Student: Which surface of the target, a ring-cleaving dioxygenase from Pseudomonadota, does this 65-residue minibinder cover?

Target sequence: MKTLHQSRFEHFGINVMDIKKMEKFYCTMFGFVASDRGKRFNGTNIVFLTKSANDHHQLVLIDGRPPEAEYSTINQISFGLTDLDELRNAYETLIKMGIDPVDIIQIDHGNAWSFYTKDPEGNPLELFCDSPWHTPQPCRGDLDISKSSEVIMKQTEKLCRSRPGFSTREEWSLKMEKTMARAVEA

Starting binder: GYTEEERERMWEEFLRDQRRANEEHKAELRRRYDPDDPRDRRAYRRELWDFVWRAFDRYADEVNR

The predicted pose of the binder on its target:
């Protein structure tokens, strides 16, 4: 039996407690637009969000999250930024909005620099950008975004080079392409 | 609706005003809660969280009018 190797990951949906609030959050914070809104057959509201004109939806919001569901079974929803300057601007934005710094976890993964926080209903969010290096995961170094990009870059290269399995991101990508080609053939 | 330039100004004004509002709100909360007491700390953090998102919600209503 062959696997569905032609499949592509496209989108997912989350259940929300307050669909109007959550639509406003994702649209205003991340630039989604609502491509459609409606009611499902069972009367619950549904909103389709996208950031791409070629996709009807990338994120779907659906009424029905129970108020007693205090955490999400989705571990994180991740948004990639272009570089450390944009990541720094994102951090400053969260702070200016009033998010407590203790609620924003900064991690140097070696392969990427990340912030972890939460959306208004407590679903974990990650904001990240890629580094030019690779080190096997998991890797959880300390990130301090207040330092200059030059200092952070040097720190991260040193971190990655100190671990077994270091490579550049480009070298890792080439190896991964080969691995993916073998998986399709199998 | 607003132009992109107007939206950028509104965003910067929101962030500037929110810094002041958050400090005032924390001061108000400290008159009612001791954040070092575990029971009060939970309520304190919940009310700060709610304040942040109520303010953002009002901003979103205005900017998307």
């Amino acid at each position: 039996m062959k696997t569905l190797h032609q499949s592509r990951f496209e989108h997912f949906g989350i259940n929300v407690m307050d669909i109007k609030k959550m639509e406003k959050f994702y649209c205003t914070m991340f630039g989604f637009v609502a491509s459609d809104r409606g009611k499902r057959f069972n009367g619950t509201n549904i909103v389709f969000l996208t950031k791409s004109a070629n996709d009807h939806h990338q994120l779907v919001l659906i009424d029905g999250r129970p108020p007693e569901a205090e955490y999400s079974t989705i571990n994180q929803i991740s948004f990639g930024l272009t570089d450390l300057d944009e990541l720094r601007n994102a951090y400053e934005t969260l702070i200016k909005m009033g998010i407590d710094p203790v609620d924003i976890i900064q991690i140097d993964h070696g392969n990427a620099w990340s912030f972890y926080t939460k959306d208004p209903e407590g679903n974990p969010l990650e904001l990240f950008c890629d580094s030019p290096w690779h080190t096997p995961q998991p890797c959880r170094g300390d990130l301090d975004i207040s330092k200059s990009s030059e200092v952070i870059m040097k720190q991260t290269e040193k971190l990655c080079r100190s671990r077994p399995g270091f490579s550049t991101r480009e070298e890792w990508s080439l190896k991964m392409e080969k691995t993916m080609a073998r998986a399709v053939e199998a | 609706g607003y132009t992109e330039e107007e939206r950028e100004r509104m965003w910067e004004e929101f962030l500037r005003d929110q810094r002041r509002a958050n400090e005032e709100h924390k001061a108000e909360l400290r008159r009612r809660y001791d954040p070092d007491d575990p029971r009060d700390r939970r309520a304190y953090r919940r009310e700060l969280w709610d304040f942040v998102w109520r303010a953002f919600d009002r901003y979103a209503d205005e900017v998307n009018r």

Tutor: Two binder helices lie across a hydrophobic patch formed by the target's Phe25, Met29, Met97, Ile99 and Pro120, with Lys21, Lys24 and Thr28 along one edge. All structures and changes in binding here come from computation, not measurement.

Student: The first edit is Q18Y. Gln18, on the binder's first helix, rests against target Met97. What happens?

Tutor: Predicted binding is much weaker, and the binder has no reliable placement. The rigid ring may not fit where the slender glutamine lies. The starting binder remains the parent sequence, on which the next edit is made.

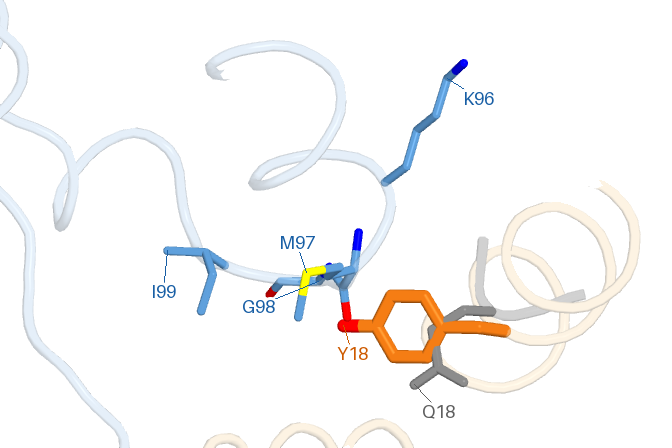
Q18Y beside target Lys96, Met97, Gly98 and Ile99, with the old side chain gray, the new one orange and target residues blue. In every panel, a dashed line is a polar contact in that particular model; the discussion ignores those that don't recur across predictions.

Student: On the second helix, Ala60 sits against target Lys24 and Thr28. What does A60L do?

Tutor: Predicted affinity falls, and the binding arrangement becomes uncertain. The helices probably approach too closely here for leucine, so alanine stays.

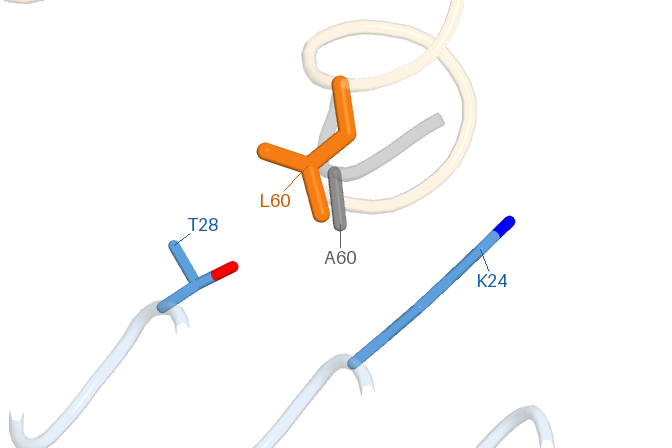
A60L with target Lys24 and Thr28.

Student: A27R and R54D come together, one on each helix. Neither old residue has a steady partner on the target. How does this design fare?

Tutor: Predicted binding is stronger, and both edits enter the parent sequence. Asp54 forms a salt bridge with target Lys21, while Arg27 makes no lasting contact. Swapping a positive charge for a negative one near lysine plausibly helps, but neither edit appears alone, so the credit cannot be assigned.

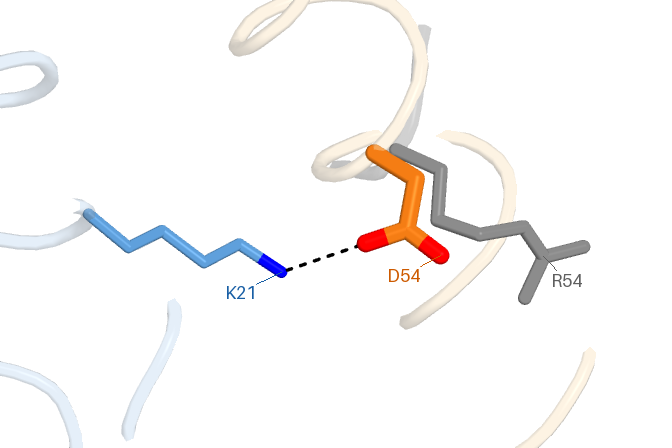
R54D with target Lys21.

Student: What about W49D with W53Y on the second helix? Trp49 touches target Lys118 and hydrogen-bonds to the backbone of Pro120. Trp53 lies against target Phe25, Met29, Met97, Ile99 and Pro120.

Tutor: By the model, this design is far less likely to bind, and no clear complex emerges. Aspartate puts a charge where a broad ring was, and tyrosine offers less nonpolar surface than tryptophan. Either or both could be responsible, and both tryptophans are retained.

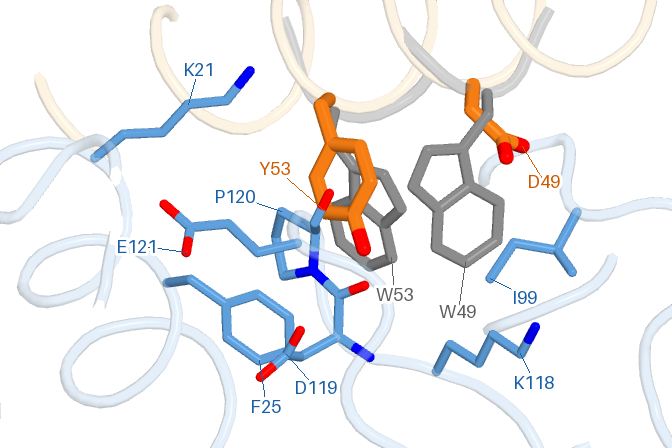
W49D and W53Y with target Lys21, Phe25, Ile99, Lys118 and Pro120.

Student: A turn further along, Phe56 meets target Phe25, Thr28, Met29 and Met97. What follows from F56S?

Tutor: Predicted affinity falls sharply, leaving no dependable pose. Small, polar serine probably leaves the hydrophobic patch unfilled. The parent sequence keeps Phe56.

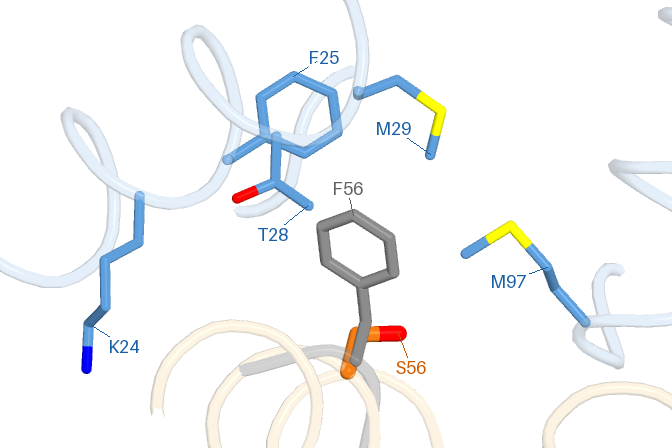
F56S among target Lys24, Phe25, Thr28, Met29 and Met97.

Student: Phe14, on the first helix, only grazes target Met97. What does F14Y change?

Tutor: Predicted binding is much stronger, and the edit is carried forward. Tyr14 adds a hydroxyl but still only brushes Met97, so the contacts do not explain the gain.

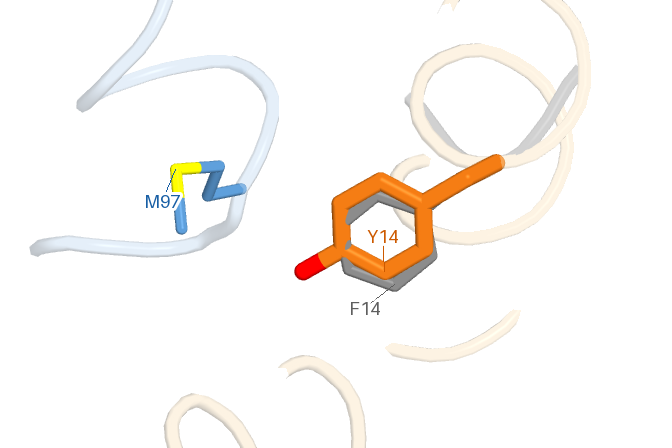
F14Y with target Met97.

Student: On the second helix, Asp57 leans on target Lys21 and forms a salt bridge with Lys24. And with D57I?

Tutor: The design is much less likely to bind, by the model, and its position is unresolved. Isoleucine cannot pair with a lysine's charge, which likely accounts for the loss. Asp57 stays.

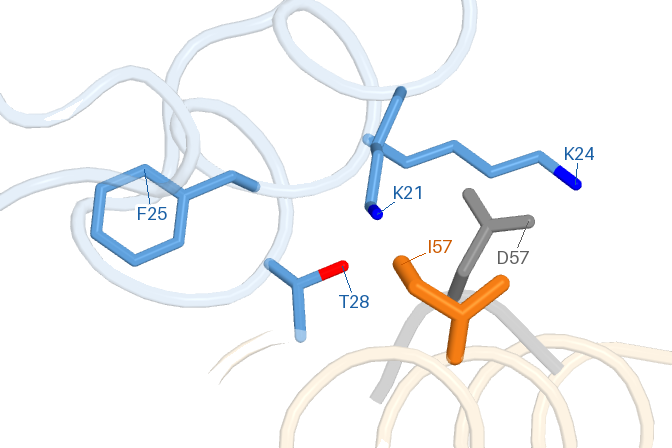
D57I with target Lys21, Lys24, Phe25 and Thr28.

Student: Val63, near the binder's C-terminus, makes only marginal contact with target Thr28. How does V63I compare?

Tutor: Predicted affinity is about the same. Ile63 hardly reaches Thr28 either, suggesting that the extra carbon finds little to engage. The parent sequence keeps valine.

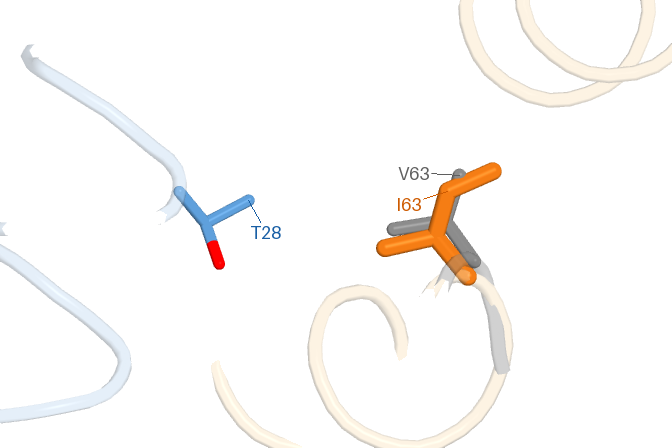
V63I with target Thr28.

Student: F56R replaces the ring that contacts target Phe25, Thr28, Met29 and Met97. What is the result?

Tutor: Much weaker predicted binding, with no trustworthy placement, so the edit is dropped. Arginine has the bulk that serine lacks, but burying its charge in a mostly nonpolar patch is probably costly.

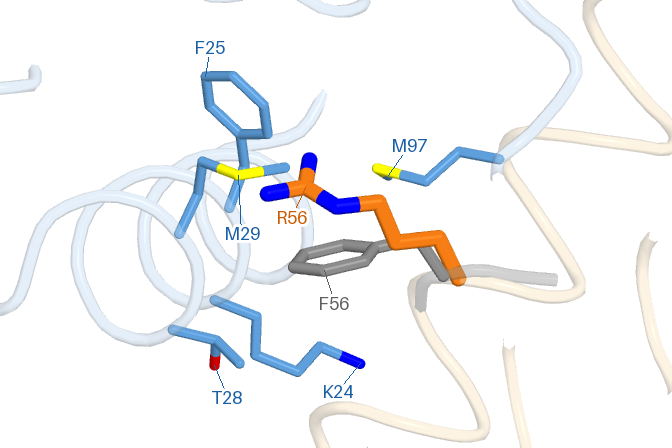
F56R among target Lys24, Phe25, Thr28, Met29 and Met97.

Student: And F56D, which puts the opposite charge against those same residues?

Tutor: Predicted affinity falls steeply here too, without a settled pose, and Phe56 remains. Taken together, serine, arginine and aspartate suggest a need for hydrophobic bulk, though they do not show whether it must be aromatic.

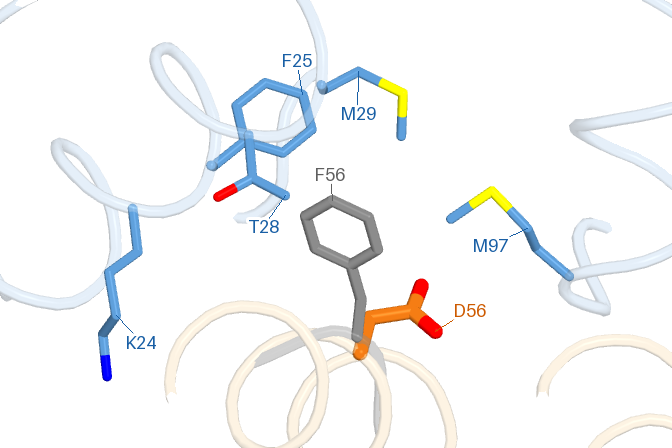
F56D among target Lys24, Phe25, Thr28, Met29 and Met97.

Student: Tyr59, on the second helix, lies against target Thr28. What happens with Y59N?

Tutor: By the model, binding becomes far less likely, and no new contacts can be read with confidence. The ring may cover the edge of the interface in a way short asparagine cannot, and asparagine also tends to suit helices less well. Tyrosine is kept.

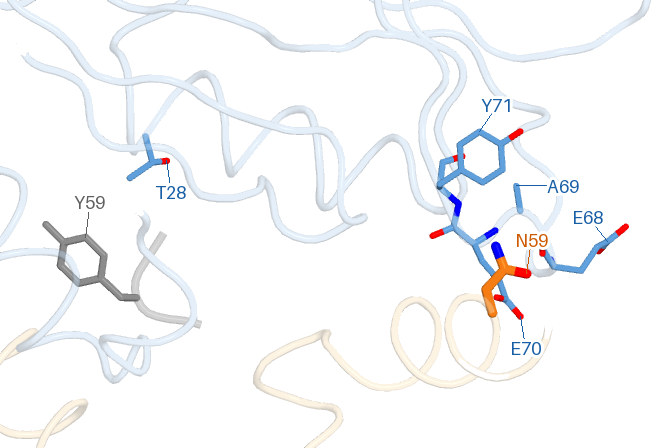
Y59N with target Thr28, Glu68, Ala69, Glu70 and Tyr71.

Student: Val52, on the same helix, nestles against target Met97, Gly98 and Ile99. What does V52F do?

Tutor: Predicted binding is far weaker. Phe52 touches the same residues, but binder Trp49 and Trp53 both lose contact with target Ile99, and Trp49 loses its hydrogen bond to the Pro120 backbone. The larger ring seems to displace its neighbours, so valine stays.

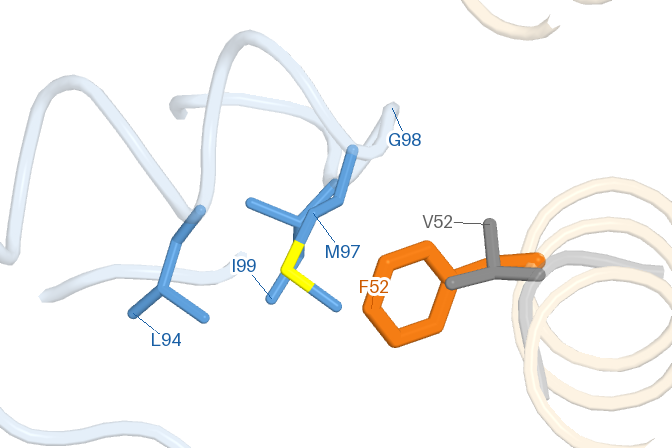
V52F with target Leu94, Met97, Gly98 and Ile99.

Student: How about N22L with W53V? Asn22, on the first helix, hydrogen-bonds to the backbone of target Met97, and Trp53 spans the hydrophobic patch.

Tutor: There is a large fall in predicted affinity, with no convincing complex, and neither edit is kept. Leucine's side chain cannot make that hydrogen bond, and valine is much smaller than tryptophan. Both designs that replace Trp53 fare badly, which hints at its importance, but each carries another edit.

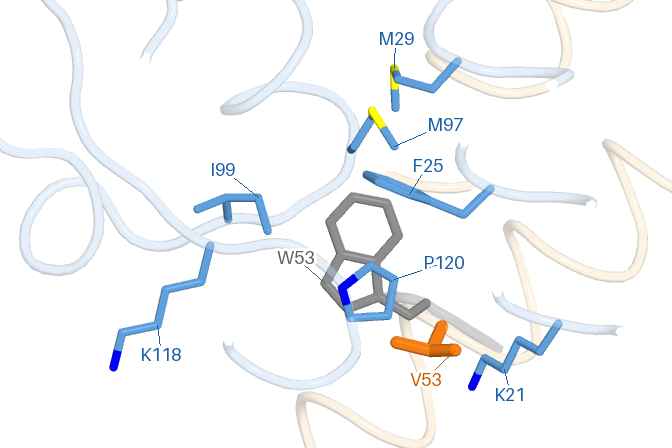
W53V with target Phe25, Met29, Met97, Ile99 and Pro120.

Student: Asp54 has its salt bridge to target Lys21. What comes of D54N?

Tutor: Predicted binding is essentially unchanged. Asn54 hydrogen-bonds to Lys21, so a neutral polar partner appears to serve about as well as a charged one. The parent sequence retains aspartate.

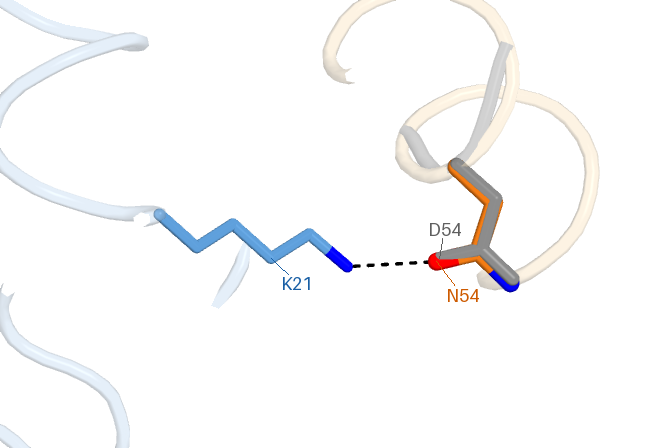
D54N with target Lys21.

Student: N22S changes the residue that hydrogen-bonds to the backbone of target Met97. How does that design do?

Tutor: Predicted affinity rises, and the edit is kept. Ser22 loses that bond and only skims target Lys96, Met97 and Gly98. However, binder Gln18 now bonds to the Met97 backbone, and binder Arg19 settles against Lys96, with a hydrogen bond between their backbones. The smaller side chain may let the first helix sit closer.

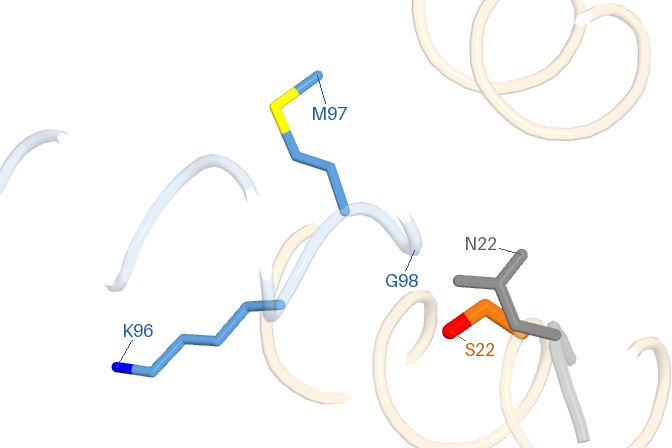
N22S with target Lys96, Met97 and Gly98.

Student: Which design is best overall?

Tutor: The one combining F14Y, N22S, A27R and R54D. Its predicted binding is much stronger than the starting binder's, and its interface is modelled with confidence.

Final binder: GYTEEERERMWEEYLRDQRRASEEHKRELRRRYDPDDPRDRRAYRRELWDFVWDAFDRYADEVNR

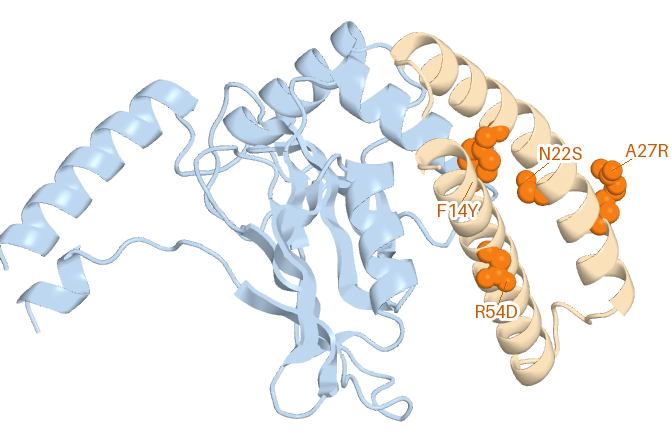
The final complex, with the target pale blue, the binder pale orange and side chains that differ from the start as orange spheres.

Student: What does this target want from a binder?

Tutor: The predictions favor large hydrophobic side chains on the binder's second helix: Phe56 over the target's Phe25, Met29 and Met97, Tyr59 against Thr28, and probably Trp49 and Trp53 toward Ile99 and Pro120. Beside the target's lysines, they favor aspartate at binder position 57 and either aspartate or asparagine at 54. On the first helix they prefer tyrosine at 14, glutamine at 18 and a small serine at 22, all near target Met97.

They disfavor polar or charged residues at 56, a short polar one at 59, a hydrophobic replacement for Asp57, and added bulk at 18, 52 or 60, where the fit already appears close.